The target is an ACT domain-containing protein from Mycobacteriaceae, possibly one domain of it: MERCEPHALTVEFDSSDHTQTLLRFAADLHRRRITITALSFTVPATERVRIDAEFIATGRQALTAQRTLQGRIGVLRTALRVPV

The starting binder is a nanobody of 120 residues: EVQLVESGGGLVQPGGSLTLSCAASGFTYDNPLSAWYRQAPGKKRELVAGIVSNGDTYYDDSVKGRFTISRDNAKNSVYLQMNSLRAEDTAVYYCARLDFRVGSTAKAVWGQGTLVTVSS

Predicted starting complex, target first:
């Protein structure tokens, strides 16, 4: 039986539509039934967005979410890790 | 820091309406994003609706056509108009807010929640 565990996901986007990018990210995780427990949003430059999300999910859900995001237009990088 | 207070929850019959309010106080940035989440008993907290700084909105499919999110910047408040309520809408509703500007990091802030019960 797969256990739900904490995960942390960082995604960097090439986007100037900052808040739309964040809302779409949250909607994407919601469609995968992932509950976001903490969220950090950084706009380091006008055309860049960084989202750091913590969530509770199975390892399979987390990996699937990462893979799906890596394939989306405008995603520059993803990193999935266990929170310290 | 920003503090959020939700209000407007209560007991309502199926088919009824409620308006939820989320008032923000404290320090804020220029470009807010606001959202409503809900958590039903025994379920995970789920996104219901969102509104971004340019006025664009998002709605979960289960609430489209029944719920409307709106913002009043003068009152620093966000609203969720809930119509045609169903038993399945019973939950604690949370507002979330994220203020940011270029060159900074922002974290989402949550309210303590307001209970909506839809029951005969």
């Amino acid at each position: 039986m797969e256990r739900c565990e904490p995960h942390a996901l960082t995604v960097e986007f090439d986007s100037s539509d900052h808040t739309q990018t964040l809302l779409r990210f949250a909607a994407d995780l919601h469609r995968r039934r992932i509950t976001i427990t903490a969220l950090s949003f950084t706009v380091p430059a006008t055309e860049r967005v960084r989202i750091d999300a913590e969530f509770i999910a199975t390892g399979r859900q987390a990996l699937t979410a990462q893979r799906t995001l890596q394939g989306r237009i405008g995603v520059l990088r993803t990193a999935l890790r266990v929170p310290v | 820091e920003v503090q959020l207070v939700e209000s407007g929850g209560g007991l309502v019959q199926p088919g009824g309406s409620l308006t939820l309010s989320c008032a923000a106080s404290g320090f804020t940035y220029d470009n807010p994003l606001s959202a409503w989440y809900r958590q039903a008993p025994g379920k995970k907290r789920e996104l219901v609706a969102g509104i971004v700084s340019n006025g664009d909105t998002y709605y979960d499919d289960s609430v489209k056509g029944r719920f409307t999110i709106s913002r009043d910047n003068a009152k620093n408040s966000v609203y969720l108009q809930m119509n045609s309520l169903r038993a399945e809408d019973t939950a604690v509703y949370y507002c979330a807010r994220l203020d940011f500007r270029v060159g900074s990091t922002a974290k989402a802030v949550w309210g303590q929640g307001t209970l909506v019960t839809v029951s005969s």

The site spans a target helix, with H18, T19, L22, L23, A27 and H30, and a target strand running from T35 to V43. The nanobody's CDR1, CDR2 and part of its framework lie against the helix, while CDR3 pairs with the strand through backbone hydrogen bonds. Numbering is sequential along each chain and follows no antibody scheme. All structures and binding outcomes here are computed, and none is measured.

The first mutant combines Y58D and V102F. In CDR2, Y58 rests on the target's L23 and A27, and in CDR3, V102 touches the target's V43 and A45. The pair is predicted to be deleterious, so the starting design remains the running best. The mutant cannot be placed reliably on the target, but a short, charged aspartate seems a poor cover for a nonpolar patch.

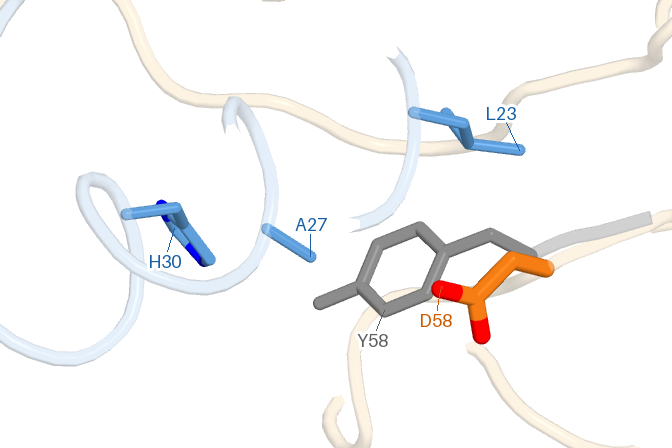
Y58D is overlaid on the earlier pose, with the old side chain gray, the new one orange and target L23, A27 and H30 blue. Each close-up shows one of several predicted models, with close polar atoms joined by dashes; the text follows the consensus of the predictions, so the two can differ.

Next, Y58I replaces the same ring while S53Q replaces a serine that hydrogen-bonds to target T19. This mutant scores below the running best, and its binding geometry is uncertain. Isoleucine keeps position 58 hydrophobic, so perhaps the flat ring matters, or glutamine is too long for the serine's place.

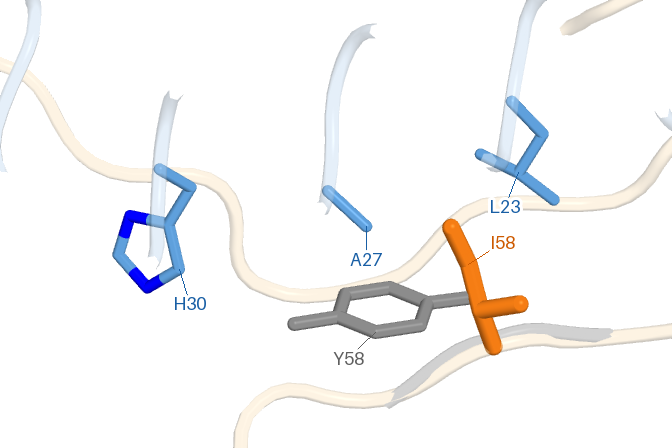
Y58I is overlaid on the earlier pose beside target L23, A27 and H30.

L33I and Y58H alter the CDR1 leucine lying on target T19, L22 and L23, and the tyrosine over target L23 and A27. They are expected to hurt. No dependable pose emerges, though isoleucine's earlier branch or histidine's smaller, more polar ring could fit the helix less well.

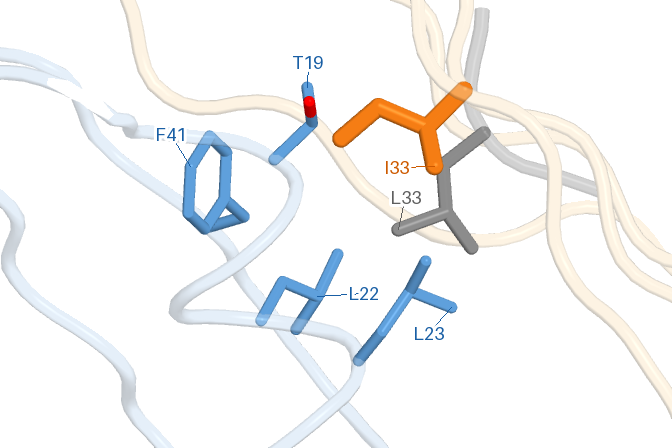
L33I is shown with target T19, L22, L23 and F41.

L33F changes that leucine again, now with F100Y in CDR3, where the phenylalanine touches target H18, T19, F41 and V43. The mutant scores far above the starting design and becomes the running best, carrying both swaps forward. F33 lies against target L22 and L23, while Y100 keeps a ring on target H18, F41 and V43 and adds a hydrogen bond to H18. Elsewhere, binder E46 trades its contact with target H30 for a salt bridge to target R33, and binder Y58 and L98 reach target H30 and L39, respectively. A broader side chain may cover the helix's leucines better, and the tyrosine hydroxyl offers the histidine a polar partner at little cost in packing. Since the swaps arrive together, neither can take sole credit.

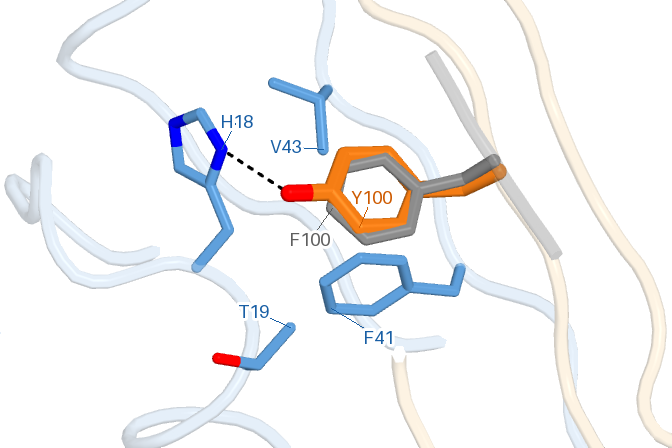
F100Y is shown with target H18, T19, F41 and V43.

In CDR2, V52T replaces a valine touching target T19 and L23, and D56S an aspartate that only grazes target Q20 and L23. The pair is predicted to be beneficial, and both swaps join the running best. Each new residue keeps its predecessor's contacts, but binder F33 and S53 now settle against target T19, with S53 adding a backbone hydrogen bond. The contacts just gained by binder E46, Y58 and L98 disappear. Threonine adds polarity within valine's shape and serine removes a charge, so together they may help the loop seat on the helix.

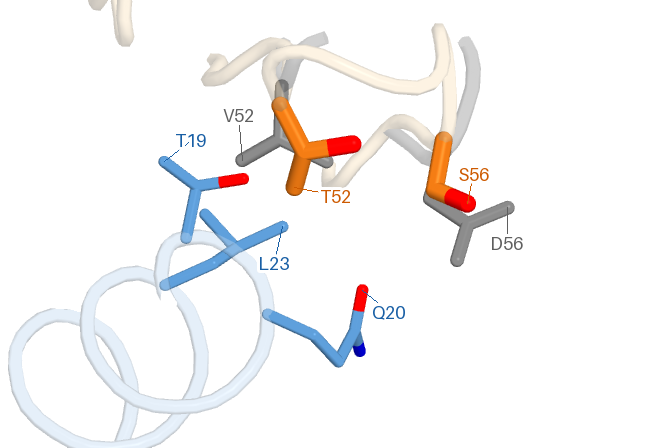
V52T and D56S are shown with target T19, Q20 and L23.

T52K changes the new threonine on target T19 and L23, and T105S changes a CDR3 threonine hydrogen-bonded to target T42. The mutant is far inferior to the running best by the score and has no reliable pose. Lysine may be too long and too charged to lie beside the target leucine.

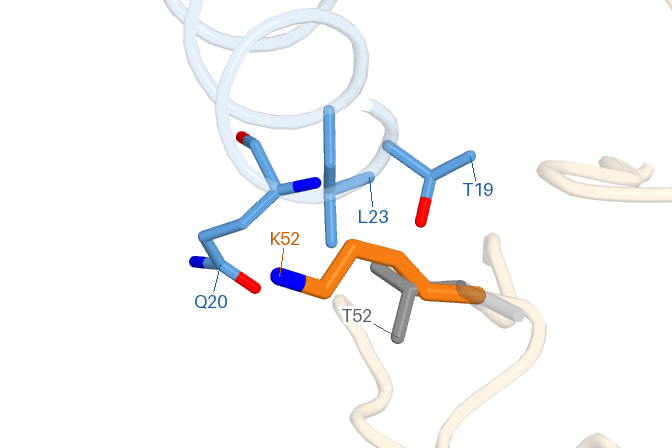
T52K is overlaid on the earlier pose near target T19, Q20 and L23.

Y100F takes the hydroxyl from the tyrosine bonded to target H18, and S104A takes it from a serine whose backbone pairs with target V43. Together they are predicted to be strongly deleterious. A104 keeps the backbone bond and F100 keeps the ring's packing, but the bond to H18 is gone. That loss is the likeliest cause, although the alanine could also affect the loop's shape.

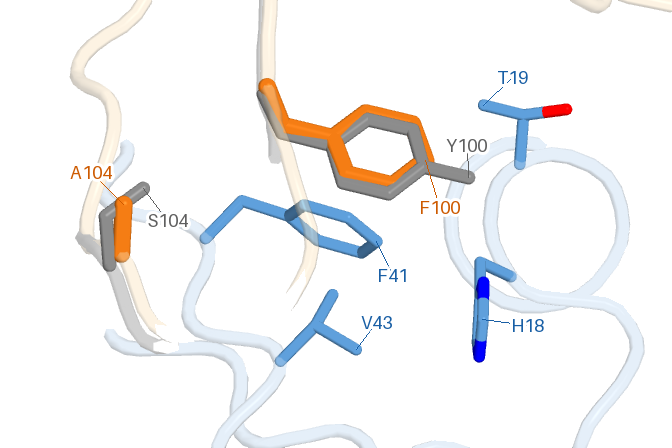
Y100F and S104A are shown with target H18, T19, F41 and V43.

T52V restores valine over target T19 and L23, while S53K replaces the serine that bonds to T19 through both side chain and backbone. This mutant scores far below the running best. V52 touches the same residues, but K53 only brushes target T19, and binder F33 loses hold of it too. The long lysine plausibly unseats this part of the interface.

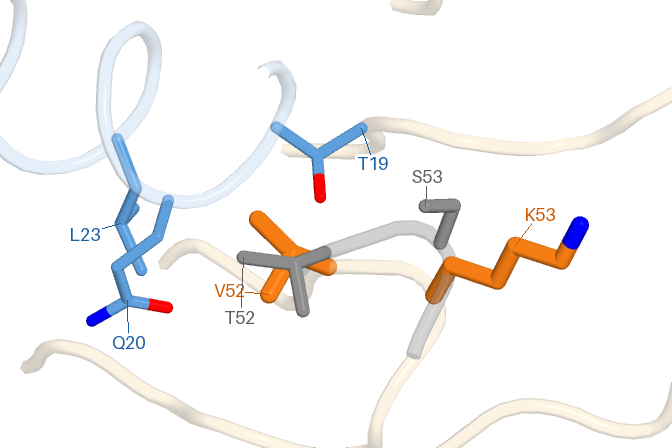
T52V and S53K are shown with target T19, Q20 and L23.

S53T adds a methyl to that serine at target T19, and L98Y replaces a CDR3 leucine lying against target L22 and F41. The swaps are expected to hurt badly, and the new contacts cannot be assigned with confidence. Position 98 faces the junction of helix and strand, where a tyrosine may lack room.

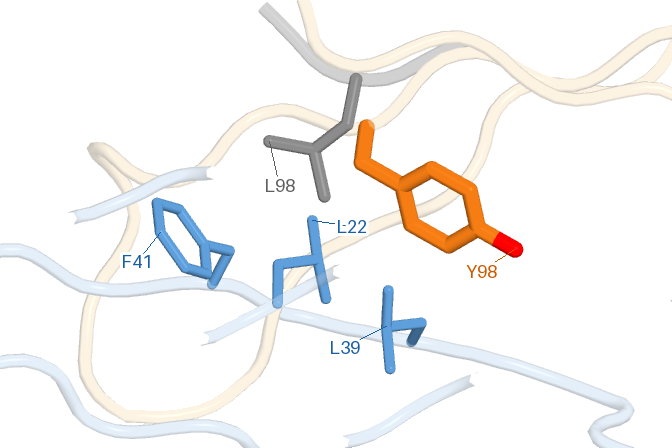
L98Y is overlaid on the earlier pose among target L22, L39 and F41.

S53N and Y100F alter the hydrogen-bond partners of target T19 and H18, respectively. By the score, the result is far inferior. N53 still bonds to T19, though without the backbone bond, and F100 packs as the tyrosine does but makes no bond to H18. A new bond from binder S56 to target Q20 and extra packing on target H30 do not compensate. Both mutants carrying Y100F fall steeply, which strengthens the case for the hydroxyl without isolating it.

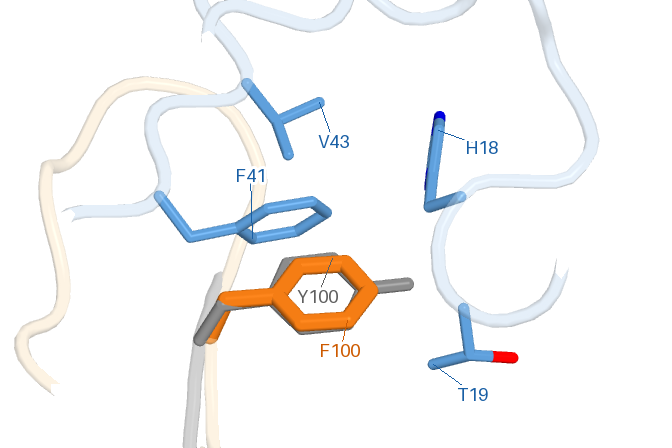
Y100F is shown beside target H18, T19, F41 and V43.

Y58D, at the ring covering target L23 and A27, is now paired with R101Y, at an arginine that only skims target V43. The prediction is strongly deleterious, with no trustworthy pose. Loss of nonpolar cover on the helix would fit the earlier results at position 58, but the part played by Y101 is unknown.

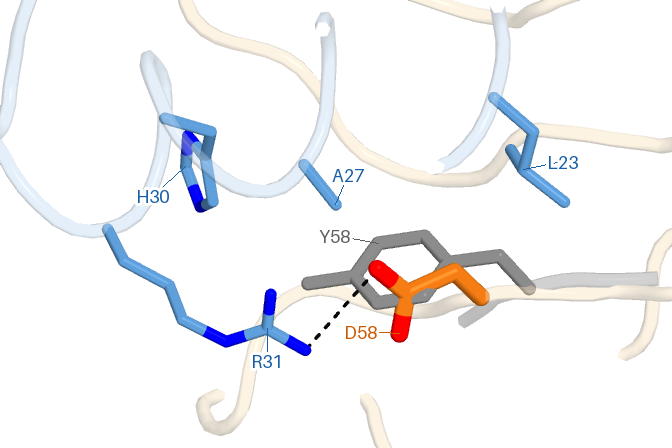
Y58D is shown with target L23, A27, H30 and R31.

G103F replaces a glycine whose backbone bonds to target V43, and T105S trims the threonine bonded to target T42. The mutant scores far below the running best, and its placement is unresolved. Glycine allows backbone angles that other residues resist, so phenylalanine may distort the loop where it meets the strand.

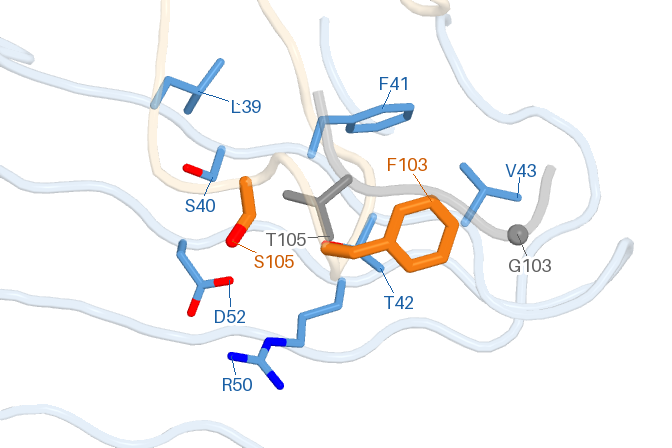
G103F and T105S are overlaid on the earlier pose along target L39 to V43.

F33L returns leucine to the position covering target T19, L22 and L23, and V102I enlarges the valine on target V43 and A45. This pair is expected to hurt greatly. L33 holds only L22 and L23, and I102 makes no lasting contact. Binder S53 loses all its contacts with target T19, which bonds to binder N54 instead, while binder P32 and Y58 reach target L22 and H30, respectively. Even swaps among hydrophobic residues can apparently shift a neighbouring loop.

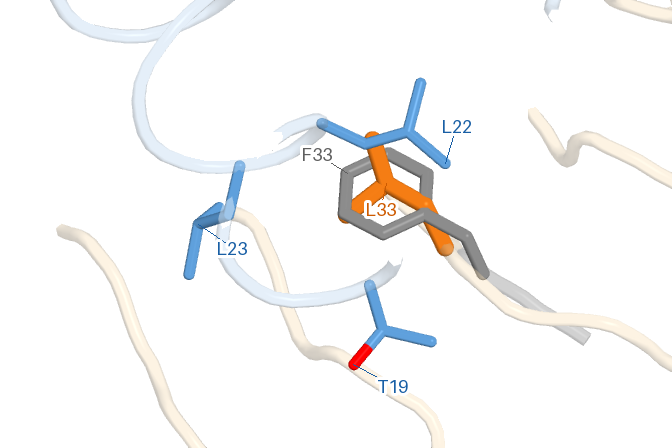
F33L is shown with target T19, L22 and L23.

A106F and K107F replace an alanine whose backbone pairs with target F41 and a lysine in slight contact with target L39 and S40. The mutant is far inferior by the score and yields no convincing complex. Two adjacent rings might keep the backbones from approaching closely enough to pair.

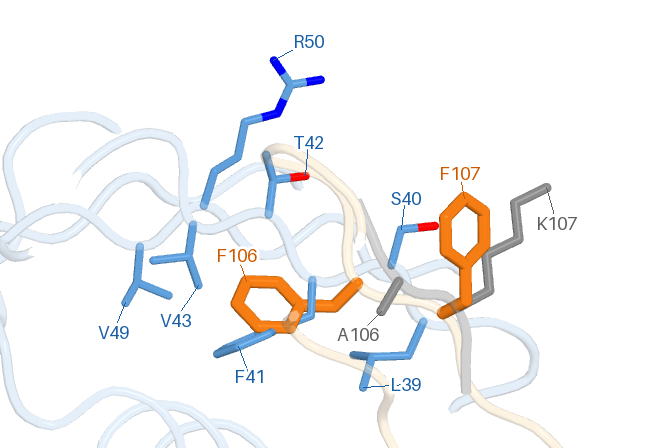
A106F and K107F are overlaid on the earlier pose along target L39 to V43.

In the same stretch, T105S changes the partner of target T42, and K107E reverses the charge near target L39 and S40. The combination is predicted to be strongly deleterious. With the pose uncertain, contacts cannot explain why. Serine keeps a hydroxyl but favors an extended backbone less than threonine does, which may contribute.

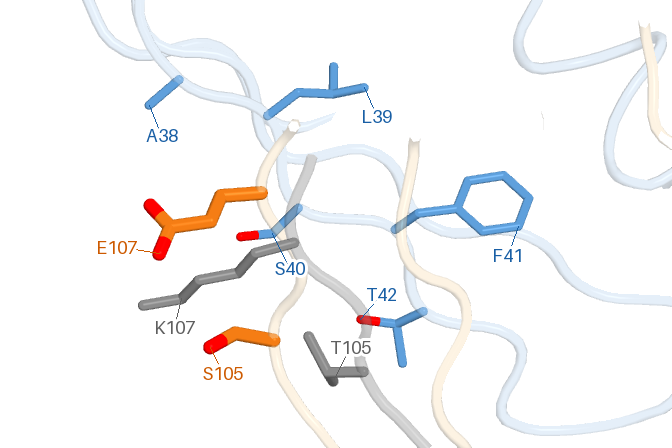
T105S and K107E are overlaid on the earlier pose along target A38 to T42.

L98F replaces the leucine on target L22 and F41, again with T105S opposite target T42. The mutant scores far below the running best and cannot be positioned confidently. A ring at 98 may crowd the junction, as proposed for tyrosine, but T105S recurs in poorly scoring mutants and could equally be responsible.

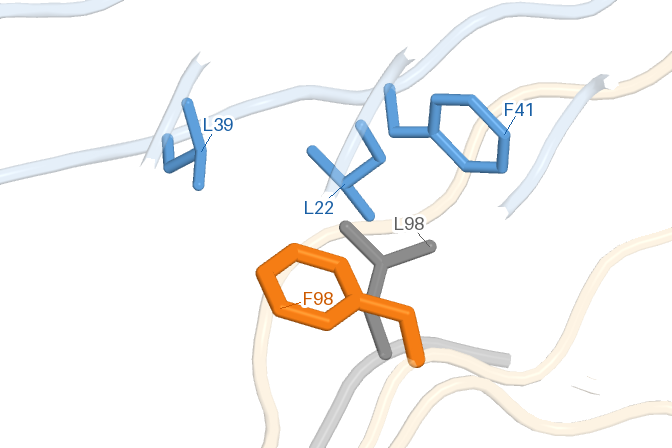
L98F is shown with target L22, L39 and F41.

T52R and S53I replace the threonine on target T19 and L23 and the serine bonded to T19. They are expected to hurt severely. Although no firm geometry is available, isoleucine cannot make serine's side-chain hydrogen bond, and arginine probably needs more room than the helix leaves.

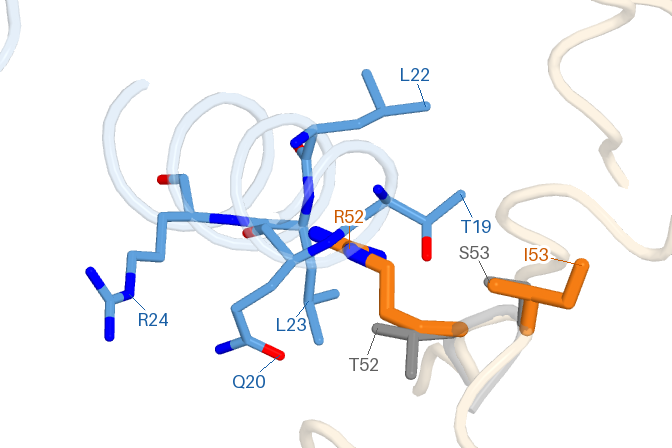
T52R and S53I are overlaid on the earlier pose near target T19, Q20 and L23.

T52H changes the same threonine over target T19 and L23, while G103I changes the glycine paired with target V43. The prediction is strongly deleterious, and the pose is doubtful. Both swaps add bulk where small residues approach the target, so crowding is a reasonable guess.

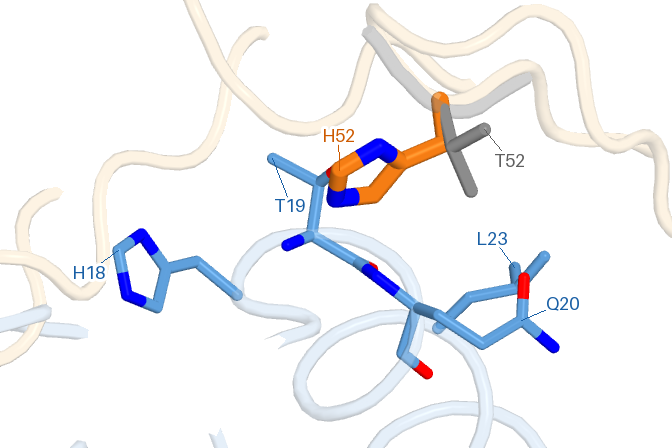
T52H is overlaid on the earlier pose near target H18, T19, Q20 and L23.

T105I and K107T replace the threonine bonded to target T42 and the lysine skirting target L39 and S40. The mutant is far inferior by the score, with no dependable placement. Isoleucine keeps threonine's branch without its hydroxyl, the converse of serine. Position 105 may need both features, though neither swap is tested alone.

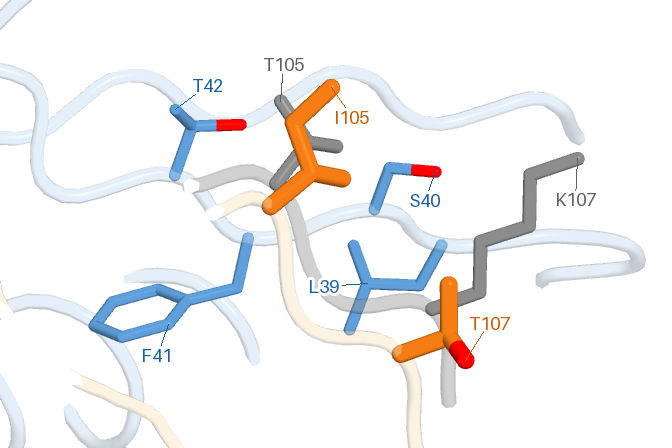
T105I and K107T are shown with target L39, S40, F41 and T42.

The best design overall carries L33F, V52T, D56S and F100Y. It scores far above the start, and its interface is predicted with moderate confidence.

Its sequence is: EVQLVESGGGLVQPGGSLTLSCAASGFTYDNPFSAWYRQAPGKKRELVAGITSNGSTYYDDSVKGRFTISRDNAKNSVYLQMNSLRAEDTAVYYCARLDYRVGSTAKAVWGQGTLVTVSS

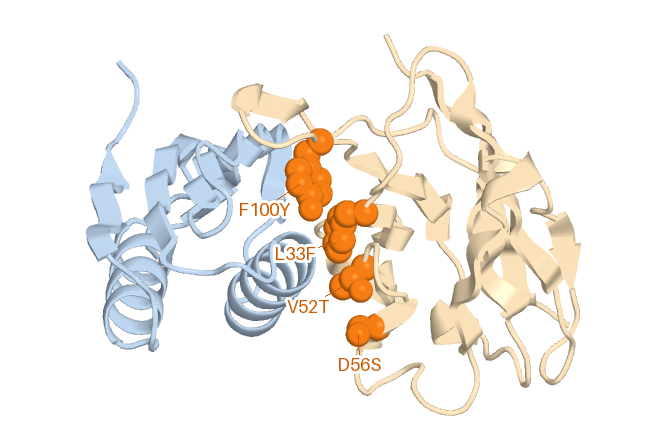
The final complex is shown with the target pale blue, the binder pale orange and the side chains that differ from the start as orange spheres.

Against this target's helix, the predictions favor aromatic cover beside small polar residues. On the binder, that means phenylalanine at 33 over target L22 and L23, tyrosine at 58 over target L23 and A27, threonine at 52 and serine at 53 against target T19, and serine nearby at 56. Between helix and strand, they favor leucine at binder position 98 and tyrosine at 100, whose ring lies on target F41 and V43 while it hydrogen-bonds to H18.

Along the strand, they favor a CDR3 whose backbone pairs with target L39, F41 and V43, keeping valine at 102, glycine at 103, threonine at 105 and alanine at 106. The swaps to avoid appear to be those that put long or bulky side chains at 52 and 53, place rings at 98, enlarge the small strand-facing residues, or give up Y58, T105 or the hydroxyl of Y100. Every mutant contains two swaps, so each preference for a single position remains an inference.